A binder for this site has to cover exposed hydrophobic side chains while accommodating nearby charges of both signs and the backbone groups of β-strands. The target was a lipoyl-binding domain-containing protein from unclassified Ignavibacteria, possibly a single domain of it, and the binder was a nanobody, numbered sequentially along its chain. All structures, and all judgements of whether binding rose, fell or held, came from computation rather than measurement.

Target sequence: MDELKGKIILDDTVYETNLTKKFALRQTYKPETGKEVRAFIPGVIRDVAVTTGSHVKKGDMLLILEAMKMKNRIFSPIDGKVLSVFPQVGDKVAKNQLLVEFE

Starting nanobody: QVQLQESGGGLVQPGGSLRLSCAASGSISSVYAMGWYRQTPGNQRELVATIYSTGNIKYADSLKGRFTISRENAENTVYLQMNSLKPEDTAIYYCKYGEFISEYILISYWGQGTQVTVSS

Modelled complex:
Amino acid sequence: MDELKGKIILDDTVYETNLTKKFALRQTYKPETGKEVRAFIPGVIRDVAVTTGSHVKKGDMLLILEAMKMKNRIFSPIDGKVLSVFPQVGDKVAKNQLLVEFE
Amino acid sequence: QVQLQESGGGLVQPGGSLRLSCAASGSISSVYAMGWYRQTPGNQRELVATIYSTGNIKYADSLKGRFTISRENAENTVYLQMNSLKPEDTAIYYCKYGEFISEYILISYWGQGTQVTVSS
């Protein structure tokens, strides 16, 4: 186990995300394809490591989302080609806000 | 601890070319990204180019096709090829090196900077 400081995020993203996704699903239909990457917590975008047209593999780092002074790497859930990257460095993002969309 | 050595700056005429290099040495751990920023007096440092450990590359939009970043992994060295230089490219160019020292802690290092001057 890597040395951890602050919040430990193992299965926590699944549980907090499930609550938020349940609330969001009551409001609108959202694709369940894995072709979208959304913020699992509110925070500030500190780096964006991909651009439109980037080819990524599952597990490649896409962005850094800083919350509570922890720099969380957000990884690609799939192999794919990036269609859109919505935030810019410095943007504040809300939980469940769309960050990256794949082709 | 990481030390960065930049070189390759200097005076060049408009339309000319320069190649900057930045070598990282010391206690190298999990490299996240290396890249170049530039700064003019009275302004904040702005991104020029970054190459990530994944191989992805990001350029500032304003530099479209004139600058190329590349990396020599065996030497922990990045290069910035600057072509078709304009007076607006005059700046101090800084190497930036980033690494994660743990799962959530990113440390960045900056070089001392190298002056690029484009004038006729």
């Amino acid at each position: 186990m890597d040395e951890l400081k602050g919040k430990i995020i193992l299965d926590d993203t699944v549980y907090e995300t499930n609550l938020t996704k349940k609330f969001a699903l009551r409001q609108t239909y959202k694709p369940e394809t894995g072709k979208e990457v959304r913020a699992f917590i509110p925070g500030v975008i500190r780096d964006v490591a991909v651009t439109t047209g980037s080819h990524v593999k599952k597990g490649d780092m896409l962005l850094i989302l800083e919350a509570m002074k922890m720099k969380n790497r957000i990884f690609s859930p799939i192999d794919g080609k990036v269609l859109s990257v919505f935030p810019q460095v410095g943007d504040k993002v809300a939980k469940n806000q769309l960050l990256v969309e794949f082709e | 601890q990481v030390q960065l050595q930049e070189s390759g700056g200097g005076l060049v005429q408009p339309g000319g070319s320069l190649r900057l290099s930045c070598a990282a040495s010391g206690s190298i751990s999990s490299v996240y990204a290396m890249g170049w920023y530039r700064q003019t007096p009275g302004n904040q440092r702005e991104l020029v180019a970054t190459i990530y450990s994944t191989g992805n590359i990001k350029y500032a939009d304003s530099l479209k096709g004139r600058f190329t970043i590349s990396r020599e992994n065996a030497e922990n060295t990045v290069y910035l090829q600057m072509n078709s230089l304009k007076p607006e490219d005059t700046a101090i160019y800084y190497c930036k090196y980033g690494e994660f020292i743990s799962e959530y802690i990113l440390i960045s290092y900056w070089g001392q900077g190298t002056q690029v001057t484009v004038s006729s």

In the starting model, the binder's CDR1 and CDR2 gathered around target D47, with Y32 and Y52 hydrogen-bonded to it and K58 forming a salt bridge. Y52 and K58 also bonded to the backbone of target V48. CDR3 lay against target I64 and the stretch from M70 to R73. Each round altered the incumbent, the best design so far, and was compared with it.

Round 1 combined Y32V in CDR1 with F100M in CDR3, and the variant was predicted to bind more loosely. Y32 had packed on target M61 and I64 besides bonding to D47, while F100 had rested on target I64 and R73. Valine lacks the hydroxyl, and methionine trades a flat ring for a flexible chain. The variant could not be placed reliably on the target, and neither substitution could be blamed alone.

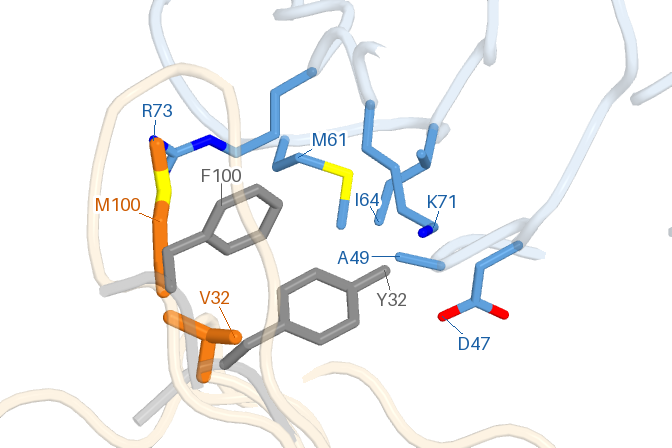
Y32V and F100M laid onto the earlier pose near target D47, M61, I64 and R73, with old side chains gray, new ones orange and target residues blue. Throughout, dashed lines are the polar contacts of just the one model drawn; some don't hold up in repeat predictions, and the text doesn't count them.

After round 2, N56F in CDR2 with F100D, the modelled interface was plausibly less stable. N56 had only grazed target A49, V50 and S54 to V56. No dependable arrangement emerged, but aspartate at 100 might have been costly beside target I64, even with the oppositely charged R73 nearby.

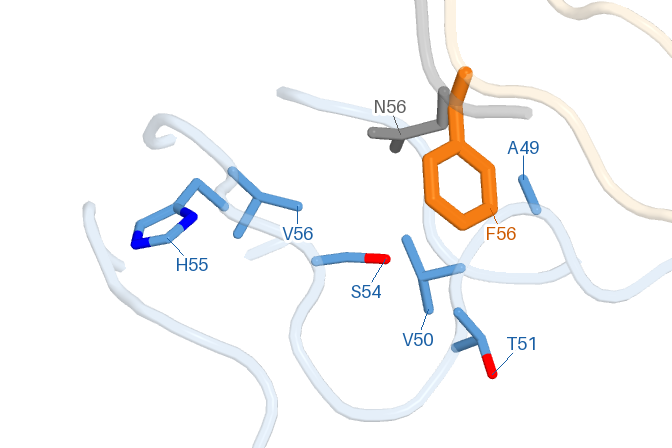
N56F beside target A49, V50, S54, H55 and V56.

In round 3, the CDR3 pair E103H and Y104D was predicted to be detrimental to binding. The backbone of E103 had bonded to target R73, and Y104 had packed on target M70 and N72 while pairing its backbone with that of K71. Backbone bonds can in principle survive substitution, so loss of the tyrosine ring was one possible cause, although the variant's position was too uncertain to tell.

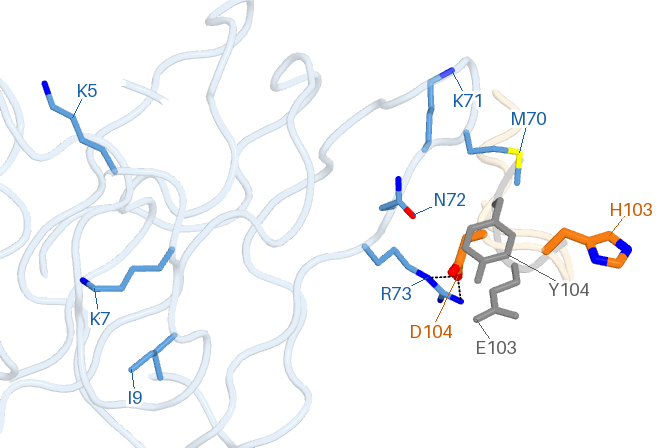
E103H and Y104D near target M70, K71, N72 and R73.

With N56L alone in round 4, the binder was expected to hold the target more loosely. Leucine might seem suited to target A49 and V50, yet the complex had no well-defined geometry. The faint contacts of N56 did not explain the loss.

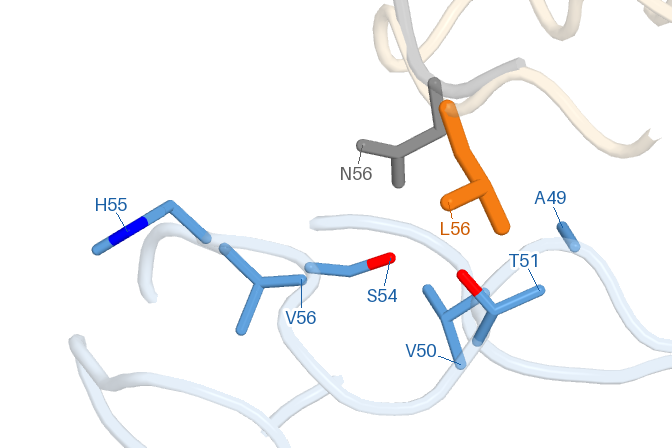
N56L laid onto the earlier pose beside target A49, V50, H55 and V56.

Round 5 introduced L106E in CDR3, leaving an interface computed to be less stable. L106 had packed against target K71, whose side chain offers both a hydrocarbon stem and a charged tip. Glutamate could in principle pair with the tip, but no reliable placement was found to support this.

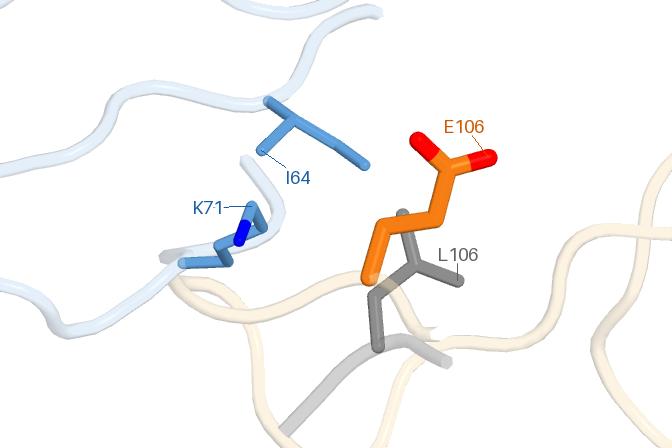
L106E laid onto the earlier pose near target I64 and K71.

S30G in CDR1, tested in round 6, was predicted to benefit binding and became the incumbent. Neither serine nor glycine made steady contact with the target, so direct interactions did not account for the gain. Glycine permits backbone angles that other residues disfavor and may have eased the loop carrying Y32.

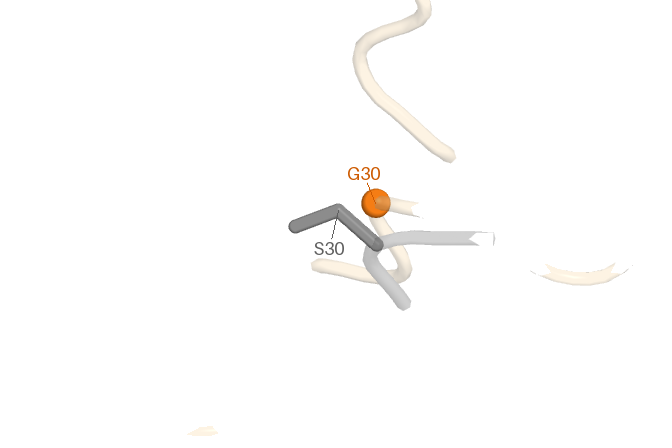
S30G, with no target residue close enough to be drawn.

Once N56L and L106E were combined in round 7, predicted binding was far looser. The substitutions replaced the light touch of N56 near target A49 and the packing of L106 on target K71, and left the binding mode unresolved. Each had also been unfavorable alone, before S30G was adopted.

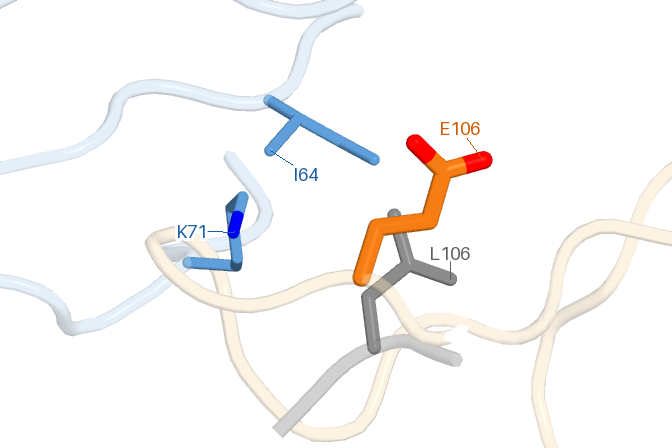
L106E from the double variant, laid onto the earlier pose near target I64 and K71.

The modelled interface after round 8, Y32D with F100L, was plausibly less stable. In the incumbent, Y32 bonded to target D47 and covered M61 and I64, and F100 packed on target I64, K71 and R73. The new contacts could not be established, but aspartate at 32 would bring like charge toward D47, and leucine would offer a smaller surface than the ring.

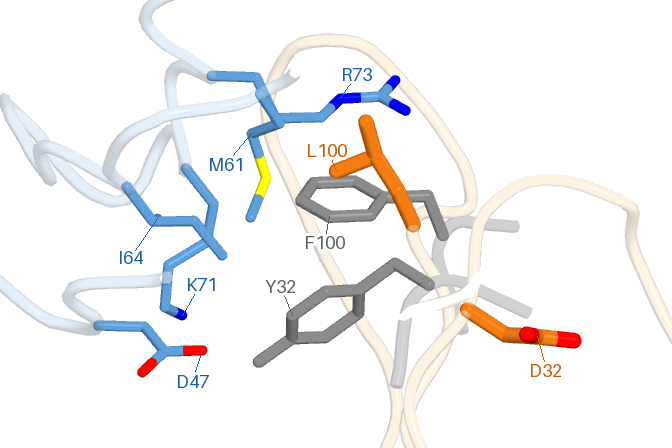
Y32D and F100L laid onto the earlier pose near target D47, M61, I64, K71 and R73.

Round 9 paired F100Y with Y104S and was predicted to be strongly detrimental. Tyrosine retained a ring at 100 but added a hydroxyl near target I64, while serine removed the ring that had covered target M70 and N72. Lost packing at 104 would fit round 3 as well, though neither round isolated it or yielded a trustworthy complex.

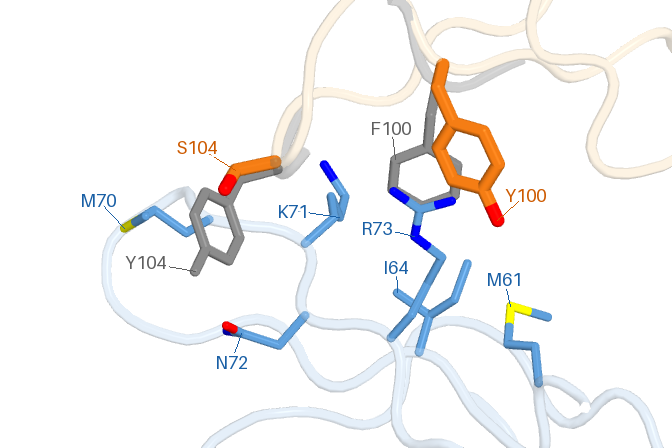
F100Y and Y104S laid onto the earlier pose near target I64 and M70 to R73.

In round 10, L106E alone on the S30G background was expected to make binding far looser. The leucine that packed on target K71 was again removed, and no settled arrangement appeared. An acid near a lysine was evidently insufficient in this version of the loop.

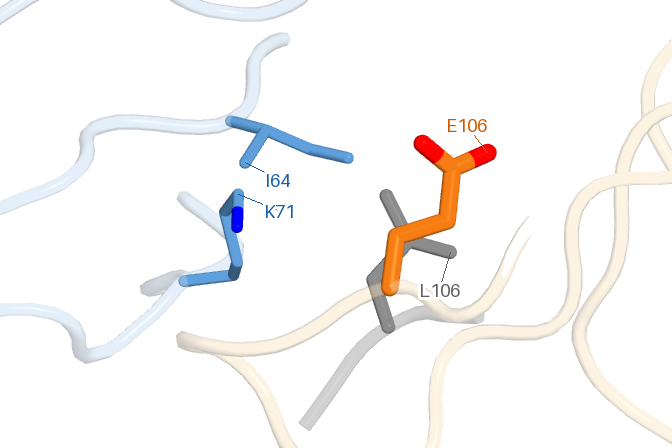
L106E laid onto the incumbent's pose beside target I64 and K71.

After round 11, T54D with N56Y in CDR2, the computed interface was much less stable. T54 had packed against target D60, so aspartate there may have been repelled, while tyrosine added bulk where N56 had skimmed target A49 and V50. With the variant's position in doubt, the two effects remained conjectural and inseparable.

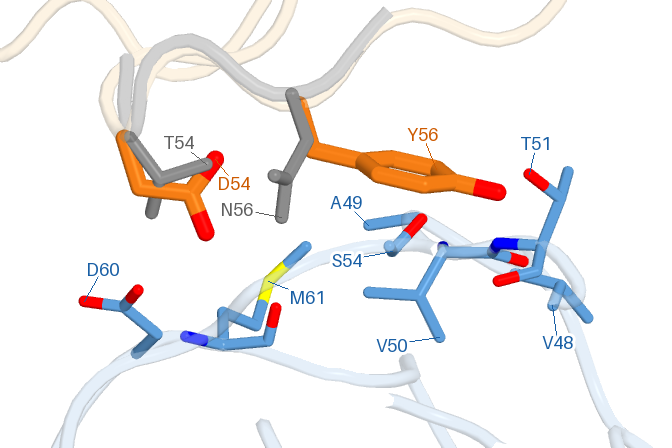
T54D and N56Y laid onto the earlier pose near target A49, V50, S54 and D60.

L106G, in round 12, was predicted to be detrimental relative to the incumbent. The nanobody adopted a different pose, in which G106 formed a backbone-to-backbone hydrogen bond with target R38 instead of packing on K71. Removing the side chain may have loosened CDR3 enough to favor another, poorer fit.

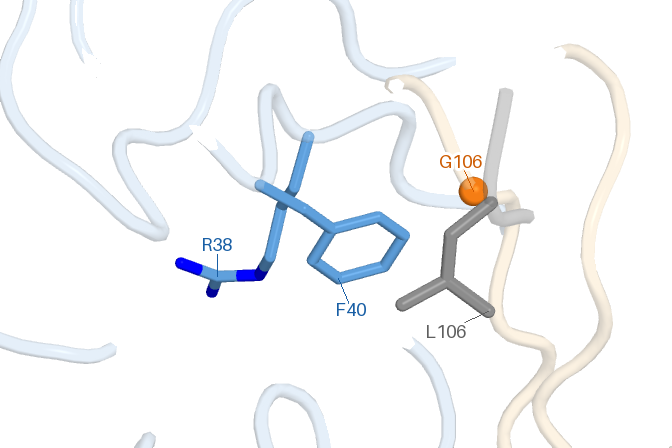
L106G near target R38 and F40, with the old binder laid onto the new pose.

With Y32S and Y52R in round 13, the nanobody was predicted to bind more loosely. Both tyrosines had bonded to target D47 and packed on M61, and Y52 had also contacted target A49 and the V48 backbone. Arginine could complement D47 in charge, but the pair gave no credible placement, perhaps because both rings were gone.

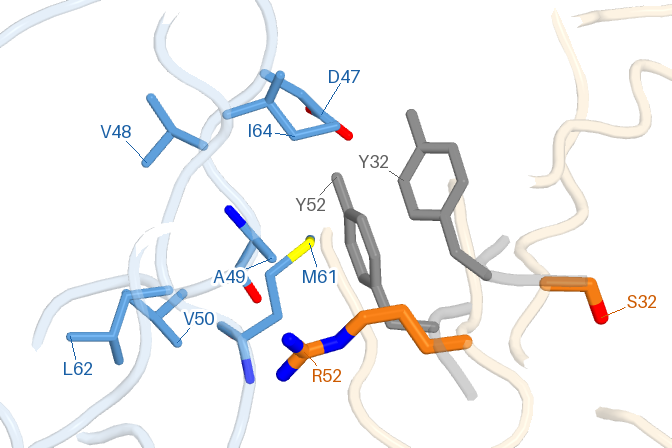
Y32S and Y52R laid onto the earlier pose near target D47, V48, A49, M61 and I64.

Round 14, F100N with E103D, left a modelled interface that was far less stable. Asparagine put a small polar group where phenylalanine had covered target I64, K71 and R73. Aspartate kept the charge at 103, whose bond to R73 had come from the backbone. Lost packing at 100 seemed the likelier cause, but the substitutions were not separated and the geometry was uncertain.

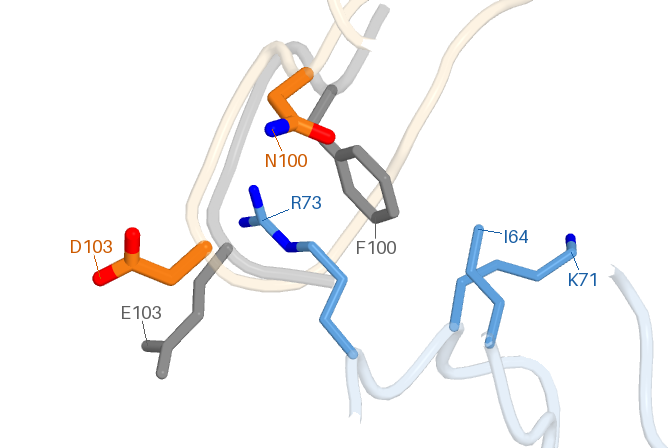
F100N and E103D laid onto the earlier pose near target I64, K71 and R73.

In round 15, E99V with L106E in CDR3 was predicted to be strongly beneficial, and the variant became the incumbent. E106 formed a salt bridge with target K71 where leucine had only packed, although Y32 lost its hydrogen bond to target D47. Neither E99 nor V99 touched the target steadily. Because L106E alone had fared badly on the same background, the gain depended on E99V, which was never tested by itself. Valine may have stabilized the loop's shape, or removed a negative charge that conflicted with E106.

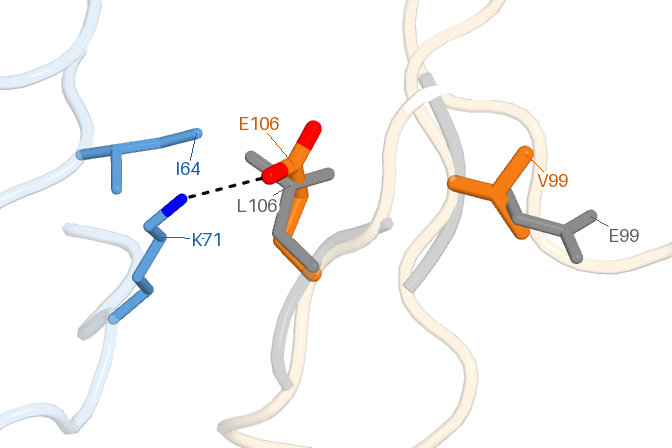
E99V and L106E, with target I64 and K71.

When N56L was applied to this incumbent in round 16, binding was predicted to loosen. N56 had by then acquired a hydrogen bond to the backbone of target A49, which leucine exchanged for packing on V50. Y32 regained its bond to target D47, but Y52 lost its bond to the V48 backbone and K58 its salt bridge with D47. A hydrophobic residue at 56 may have disturbed the neighboring polar contacts of CDR2, which could also account for the earlier results there.

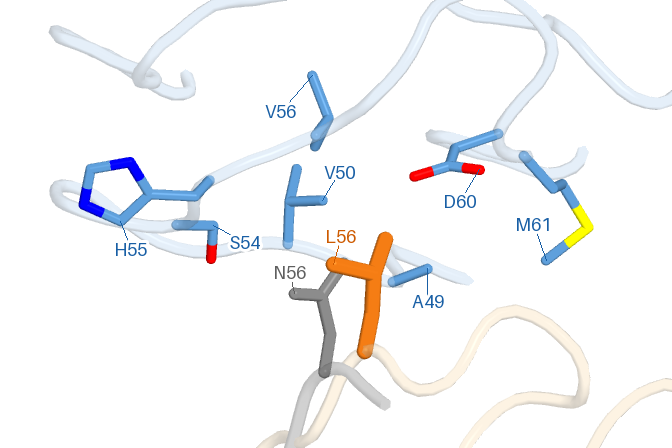
N56L beside target A49, V50, H55, V56 and D60.

The best design overall came from round 15 and carried S30G, E99V and L106E. It was predicted to bind far better than the starting nanobody, with moderate confidence in the modelled interface.

Final nanobody: QVQLQESGGGLVQPGGSLRLSCAASGSISGVYAMGWYRQTPGNQRELVATIYSTGNIKYADSLKGRFTISRENAENTVYLQMNSLKPEDTAIYYCKYGVFISEYIEISYWGQGTQVTVSS

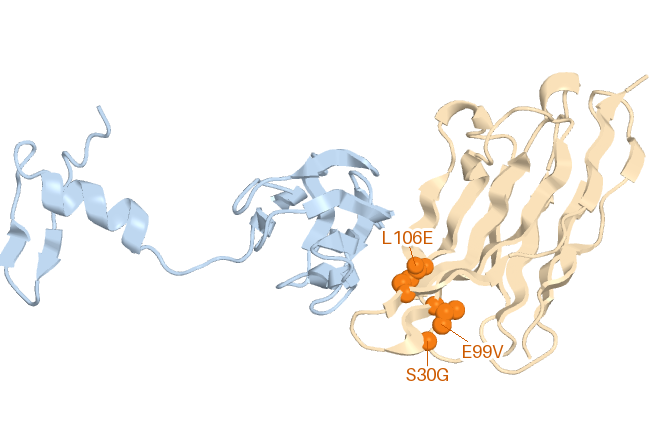
The final complex, with the target pale blue, the binder pale orange and side chains that differ from the start shown as orange spheres.

The predictions favored a binder that met target D47 and the V48 and A49 backbone with polar groups: tyrosine at 52, lysine at 58 and asparagine at 56, with threonine at 54 against target D60. They favored retaining Y32 over target M61 and I64, F100 over I64, K71 and R73, and Y104 over M70 and N72, together with the backbone bonds from binder 103 and 104 to target R73 and K71. Those aromatic residues were only ever changed in paired substitutions, so their individual importance was inferred. Target K71 was best served by glutamate at 106, but only alongside valine at 99, and glycine was preferred at 30, away from direct contact. The predictions argued against bulky hydrophobic residues at 56, glycine at 106 and, more tentatively, replacing the aromatic rings or placing acids beside target D47 and D60.